# Substitutions in a minibinder against an SseB family protein

The target is an SseB family protein from Aquisalimonas.

Target sequence: MTENGDTDDRFDTFEPVNHLERALMAAQSGETATVDFMEQLAGAQVAILVDQEFATTEHPEGVRPLVLEGPDGEGLLALFTAPSRGYPMTEQNPDFAFSVEVSFAWAVNSTWEGMGLVVNPGWRVGLTIPAETVSAMKGAQPKPS

Starting binder sequence: SFSSERDQALLLLVLIIVFRLRMARIAAEAAGSEELYERNLRRLEAETEERLREAEARFGKEAVEEIRRLYREVRGR

The predicted pose of the binder on its target:
Amino acid sequence: MTENGDTDDRFDTFEPVNHLERALMAAQSGETATVDFMEQLAGAQVAILVDQEFATTEHPEGVRPLVLEGPDGEGLLALFTAPSRGYPMTEQNPDFAFSVEVSFAWAVNSTWEGMGLVVNPGWRVGLTIPAETVSAMKGAQPKPS
Amino acid sequence: SFSSERDQALLLLVLIIVFRLRMARIAAEAAGSEELYERNLRRLEAETEERLREAEARFGKEAVEEIRRLYREVRGR
């Protein structure tokens, strides 16, 4: 029952709008399709919410993405599997009114030490990637030379 | 959003492996060099194997077998 004044029915339904979302739903059901979702996520474009409009995709200086607080006080960079998934979060965070599509790789490499990622915060179909996993994804970077 | 701590841990291990291999492939393609891809794979090998062995110790070899098959398959691309 969704009686707490929330008119958004995302807790009751989630209709996927792209291949990434279909793969996430399949992985969330506990199927072995987890591999497919992770390959799609690793190569995906995702949306972030930012505090300024910008036109460049490289190293946007001064633009701050929405970072949420996780249960242990850690920062979690908010990612969305489609721009429309970010709209409810804009209402709660009006300074972060601009949606920008970035690669998942960009999002991973944009995190600070100790920061995780959260995909689709507030939606029933989502994923939290803890900071240690993000660190491991970045960890064995090729050394120069 | 995933059903168990075990399933979450295995899922995140897959993400680590796939992401790293994808980054190695992107770097090699940007350089036009399959030799760079092979070098990057060798560099990543020891840590990847350590993570797989750790997962096997925690969850058993059967739980990790599909992930080992994935690793070999994606490496060969």

All structures and binding outcomes here are computed predictions, not measurements.

Trial 1. The binder's A24, in its first helix, makes no lasting contact with the target. What verdict would you give A24V for predicted binding? Prediction: favourable; binding goes up, and the variant becomes the working design. Valine makes no lasting contact either, so the effect is probably indirect. The binder's R51 gains a hydrogen bond to the target's A140 backbone, while the binder's R20 loses one to the target's A136.

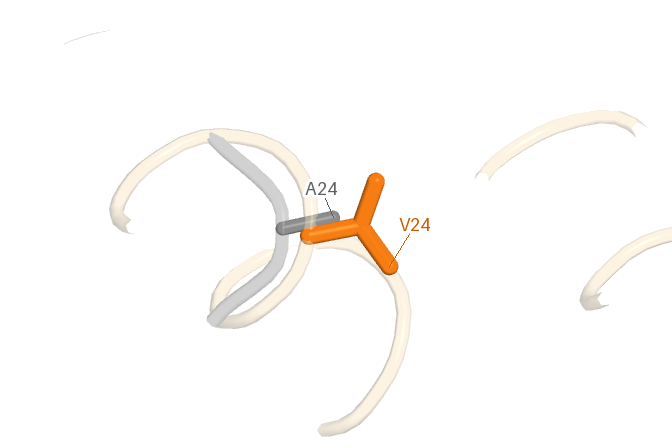
A24V, with no target residue near enough to draw; close-ups show the old side chain in gray, the new in orange and target residues in blue. The close-ups each come from a single predicted structure, whose polar contacts are dashed; the description keeps to bonds found in a majority of the models.

Trial 2. The binder's L11, also in the first helix, rests against the target's helical residues T34 and M38. Up, down or flat: how does L11A affect modelled binding? Prediction: up, and L11A joins the working design. Alanine only grazes those residues, so the contacts do not explain the gain. Perhaps a smaller side chain lets the helix settle more comfortably.

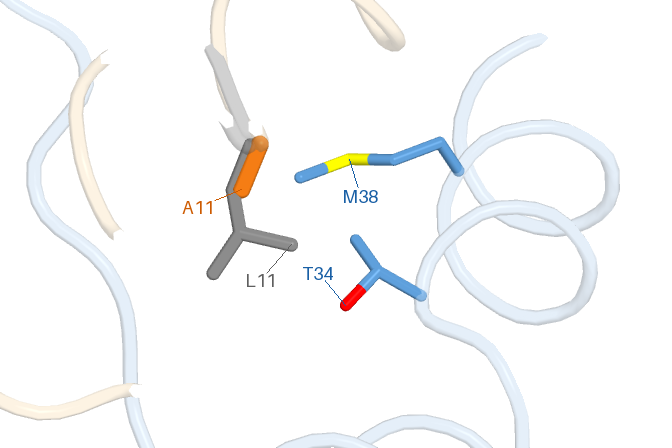
L11A beside the target's T34 and M38.

Trial 3. R77, at the binder's C-terminus, forms a salt bridge with the target's E39. Would you expect R77K to make a stronger or weaker binder? Prediction: neither; binding is comparable, and the working design keeps R77. Lysine retains the positive charge but hardly reaches E39, suggesting that this salt bridge contributes little.

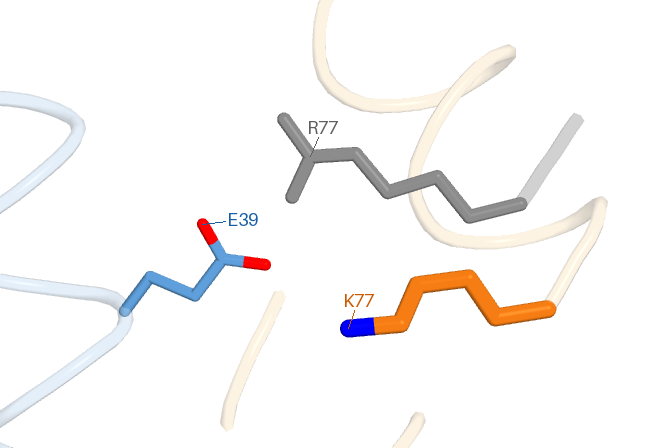
R77K with the target's E39.

Trial 4. From the binder's second helix, R51 hydrogen-bonds to the backbone of the target's A140 and lies against P142 in the same loop. Where does R51E land relative to the working design? Prediction: below it, so R51 stays. Glutamate merely brushes the target's A136, and the binder's E50 also loses touch with P142. Shorter and negatively charged, glutamate cannot donate a hydrogen bond to a backbone carbonyl, which probably costs the binder its hold on the loop.

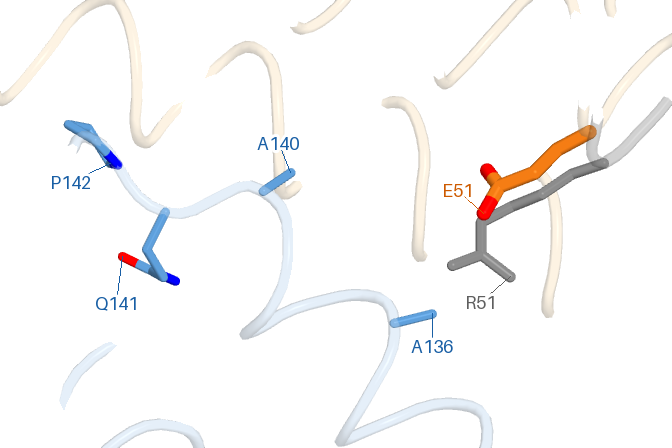
R51E with the target's A136, A140, Q141 and P142.

Trial 5. The binder's R22, in the first helix, lies across the target's A42 and G43. True or false: R22K would favour binding in the model? Prediction: false; binding is essentially unaffected, and R22 is retained. Lysine covers the same two residues, probably because it also offers a long, flexible chain with a positive tip.

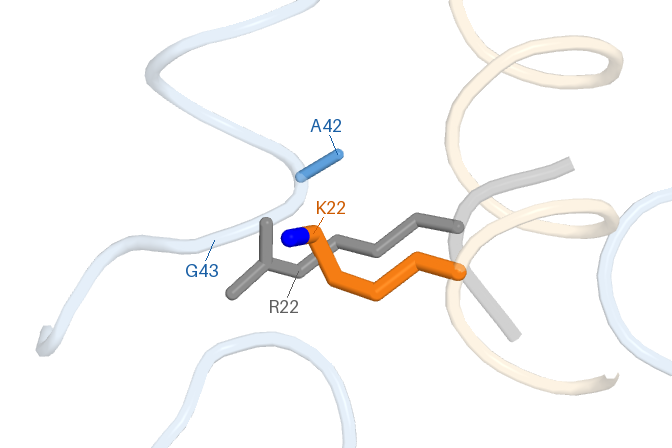
R22K against the target's A42 and G43.

Trial 6. The binder's F19 reaches from the first helix into a hydrophobic pocket lined by the target's A42, F104, A105, V108 and M137. What is your verdict on F19L? Prediction: unfavourable; binding goes down, and the substitution is dropped. Leucine meets the same residues, and the binder's L15 and V18 even gain contact with the target's A42. A broad aromatic ring probably fills this pocket more fully than a smaller, branched side chain.

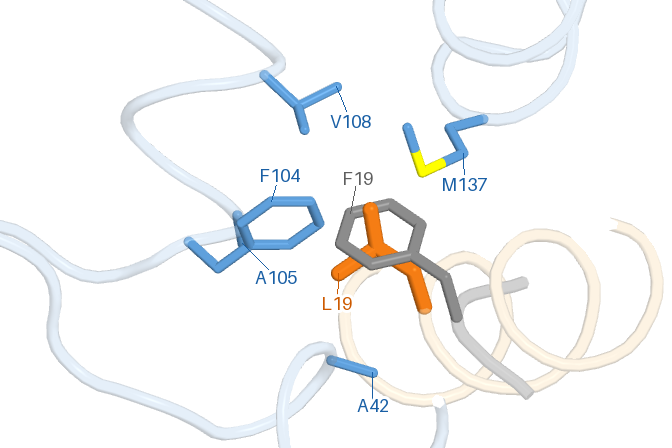
F19L among the target's A42, F104, A105, V108 and M137.

Trial 7. The binder's I16, in the first helix, presses against T133 and A136 on a target helix. Does I16A send predicted binding up, down or leave it flat? Prediction: down, by a large margin, so I16 stays. Alanine makes only glancing contact with the target's A136 and M137. A new hydrogen bond from the binder's S1 backbone to the target's Q28 does not compensate. Isoleucine's bulk seems necessary to cover these small target side chains.

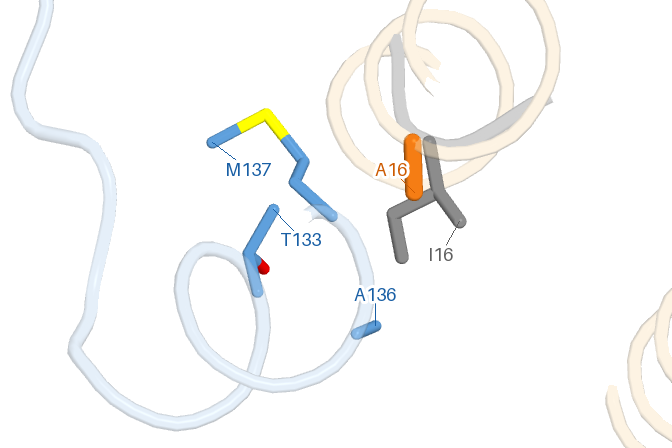
I16A with the target's T133, A136 and M137.

Trial 8. Next door, the binder's L15 nestles among the target's M38, L41, I129 and M137. Would you expect a stronger or weaker binder from L15D? Prediction: far weaker, and the working design is unchanged. The variant cannot be placed reliably on the target, so its contacts are unknown. Burying a charged aspartate among nonpolar side chains would mean shedding water with no partner to replace it, a likely cause of the loss.

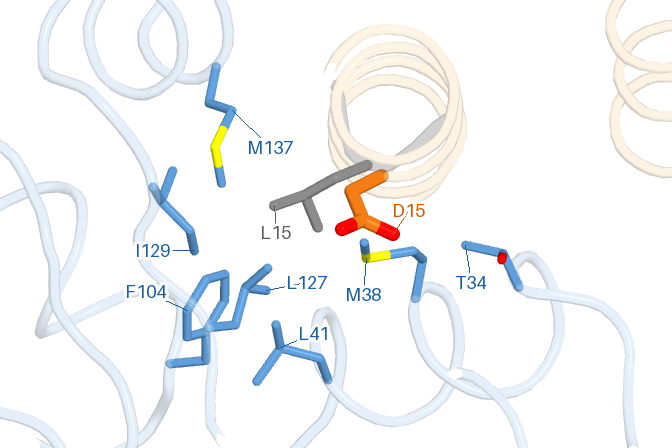
L15D laid onto the earlier design's pose, with target residues including M38, L41, I129 and M137.

Trial 9. Return to the binder's terminal R77 and its salt bridge with the target's E39. Where does R77V land against the working design? Prediction: on par, and R77 remains. Valine has no persistent contact with the target, while the binder's S1 gains a backbone hydrogen bond with the target's A27. Together with R77K, this suggests that the salt bridge is dispensable, as exposed ion pairs often are.

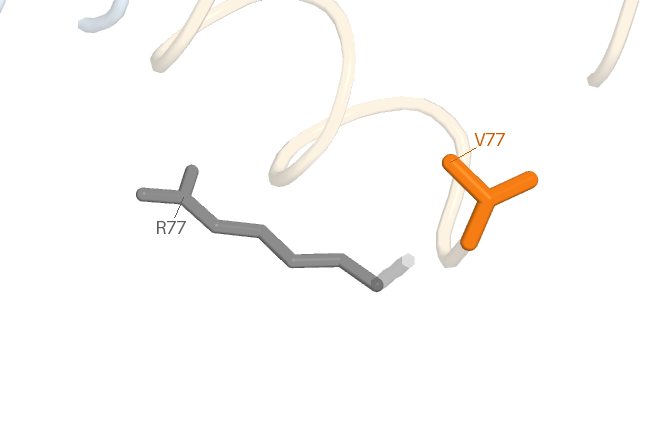
R77V, with the old binder laid onto the new pose and no target residue near enough to draw.

Trial 10. The binder's L15 touches the target's M38, L41, I129 and M137. True or false: L15V would favour modelled binding? Prediction: false; it strongly disfavours binding, and L15 is kept. Valine still meets M38 and M137 but no longer reaches L41 or I129, and the binder's F2 slips off the target's A27. Nonpolar character alone is apparently insufficient here: the pocket also seems to need leucine's length.

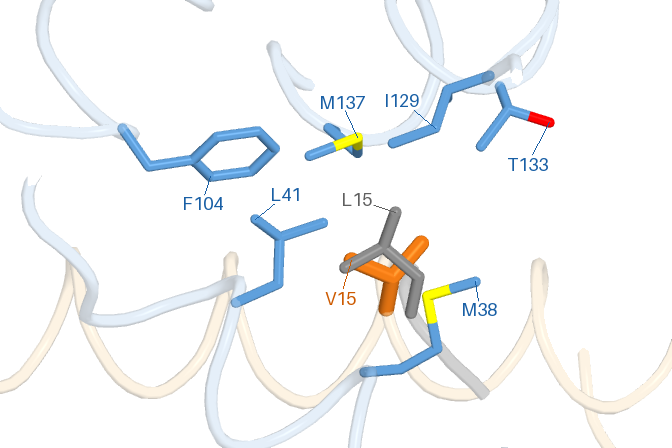
L15V with target residues including M38, L41, I129 and M137.

Trial 11. The binder's R20, in the first helix, contacts the target's M137 and G139, and its E50, in the second, contacts the target's P142. What verdict would you give R20M and E50W together? Prediction: unfavourable; binding goes down, and neither is adopted. Methionine lies against the target's A140, while tryptophan finds no lasting partner. The binder's M23, A27 and N40 now meet P142, but its R51 loses both that contact and the hydrogen bond to A140. This rearrangement may explain the drop, though the trial cannot assign it to either substitution.

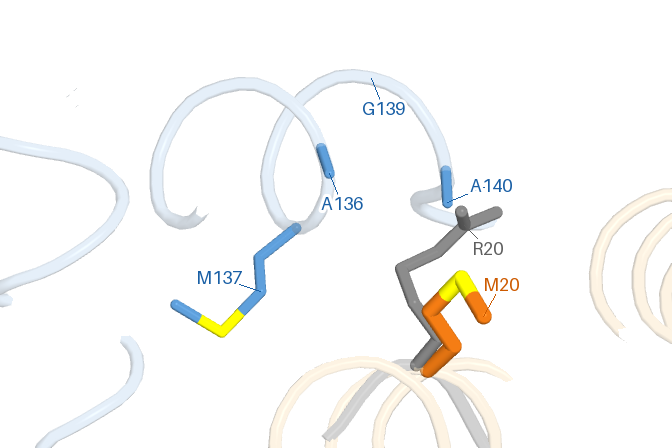
R20M with the target's A136, M137, G139 and A140.

Trial 12. The binder's F19 occupies the pocket formed by the target's A42, F104, A105, V108 and M137, while its I67, in the third helix, has no regular target contact. Up, down or flat for F19Y with I67V? Prediction: up, and both enter the working design. Tyrosine keeps an aromatic ring against the same pocket residues, and valine stays off the interface. The contacts do not explain the improvement, and neither substitution can be credited alone.

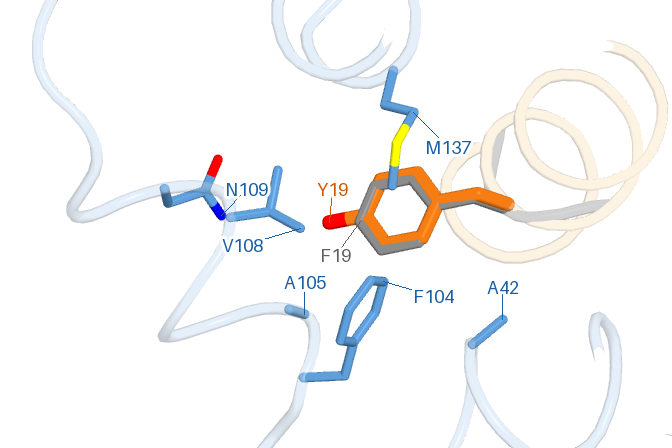
F19Y among the target's A42, F104, A105, V108, N109 and M137.

Trial 13. The binder's V18, in the first helix, leans on the target's M38 and E39. Would you expect V18I to bind more strongly or more weakly? Prediction: neither; it is comparable, and V18 stays. Isoleucine keeps both contacts and also reaches the target's V35. There seems to be room for the extra carbon, but little reward for it.

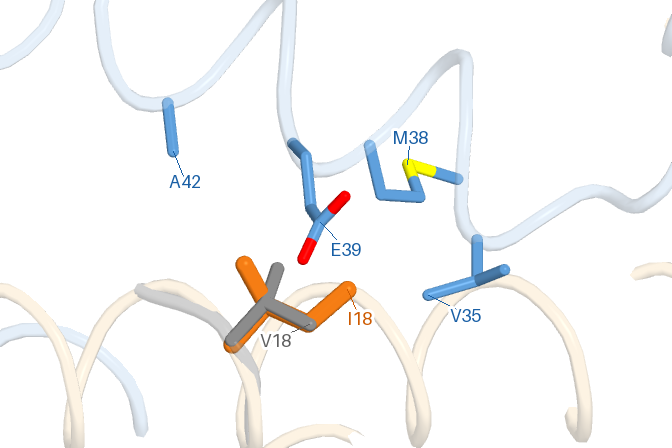
V18I with the target's V35, M38, E39 and A42.

Trial 14. In the current working design, the binder's R20 hydrogen-bonds to the backbone of the target's A136 and touches M137. Where does R20Y land? Prediction: below the working design, which keeps R20. Tyrosine preserves the hydrogen bond and lies against A136 and A140. Despite some new contacts elsewhere, the binder's E47 and E50 lose the target's P142, and its R51 loses the bond to A140. That bond also vanished in trial 11, so arginine at position 20 may help the second helix engage this loop.

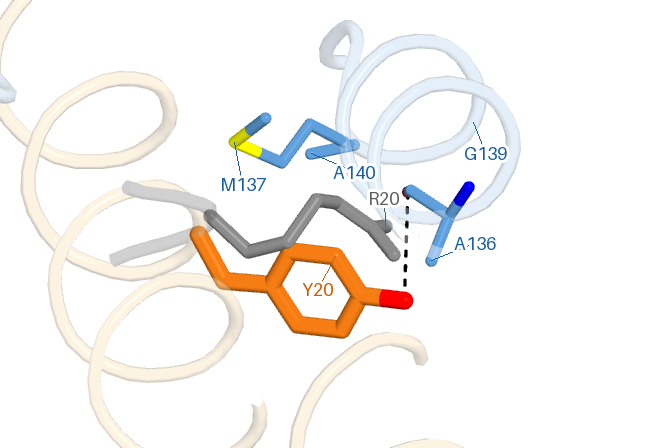
R20Y with the target's A136, M137, G139 and A140.

Trial 15. The binder's Y19 sits among the target's A42, F104, A105, V108 and M137. True or false: Y19A would favour predicted binding? Prediction: false; it disfavours binding, so Y19 is retained. Alanine reaches only M137, and the binder shifts, its A11 moving against the target's T34 and M38 while its R22 leaves A42. Taken with F19L, this suggests that an aromatic ring both fills the pocket and helps position the helix.

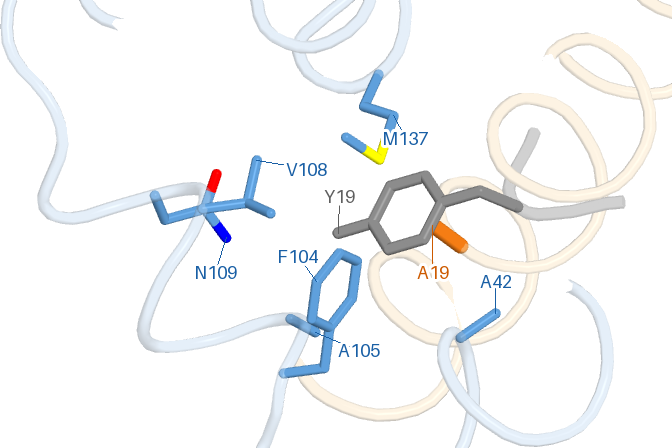
Y19A with the target's A42, F104, A105, V108, N109 and M137.

Trial 16. The binder's R22 covers the target's A42 and G43, and in this working design also hydrogen-bonds to the A42 backbone. What verdict would you give R22L? Prediction: strongly unfavourable; binding falls sharply, and R22 stays. Leucine touches only A42 and cannot supply the hydrogen bond. Since lysine was tolerated, the site probably suits a long, positively charged side chain able to approach backbone carbonyls.

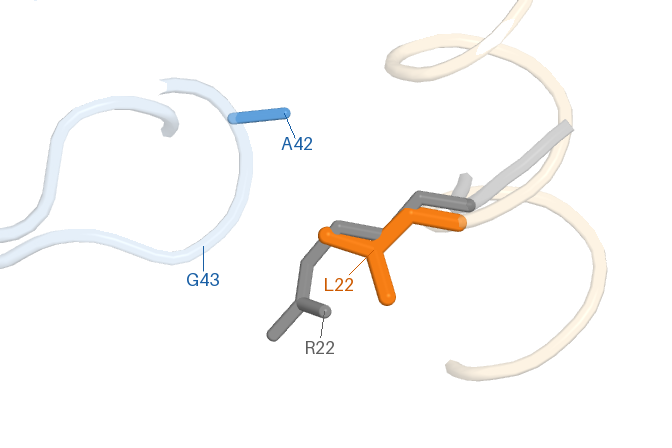
R22L against the target's A42 and G43.

The best design overall is the one from trial 12. It carries L11A, F19Y, A24V and I67V, and is predicted to bind far better than the starting design, with a confidently modelled interface.

Final binder sequence: SFSSERDQALALLVLIIVYRLRMVRIAAEAAGSEELYERNLRRLEAETEERLREAEARFGKEAVEEVRRLYREVRGR

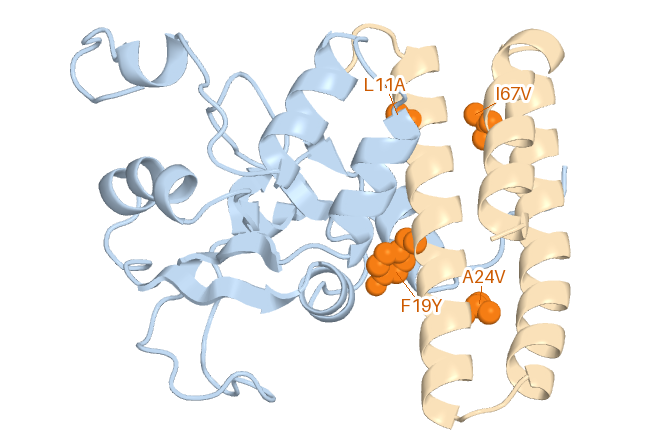
The final complex, with the target in pale blue, the binder in pale orange and the side chains that differ from the start as orange spheres.

What does this target want from a binder? The predictions favour a helix with closely fitting hydrophobic side chains: leucine at binder position 15 reaching toward the target's M38, I129 and M137, isoleucine at 16 over T133 and A136, and an aromatic ring at 19 in the pocket around F104 and V108. Around this core, they favour arginine or lysine at binder position 22 beside the target's A42, and arginines at 20 and 51 to meet the backbone of A136 and A140.

Away from these anchors, the predictions prefer alanine to leucine at binder position 11 and valine to alanine at 24, accept valine or isoleucine at 18, and care little about the salt bridge from 77. They argue against shrinking 15, 16 or 19, burying a charge at 15, placing leucine at 22 or tyrosine at 20, and reversing the charge at 51.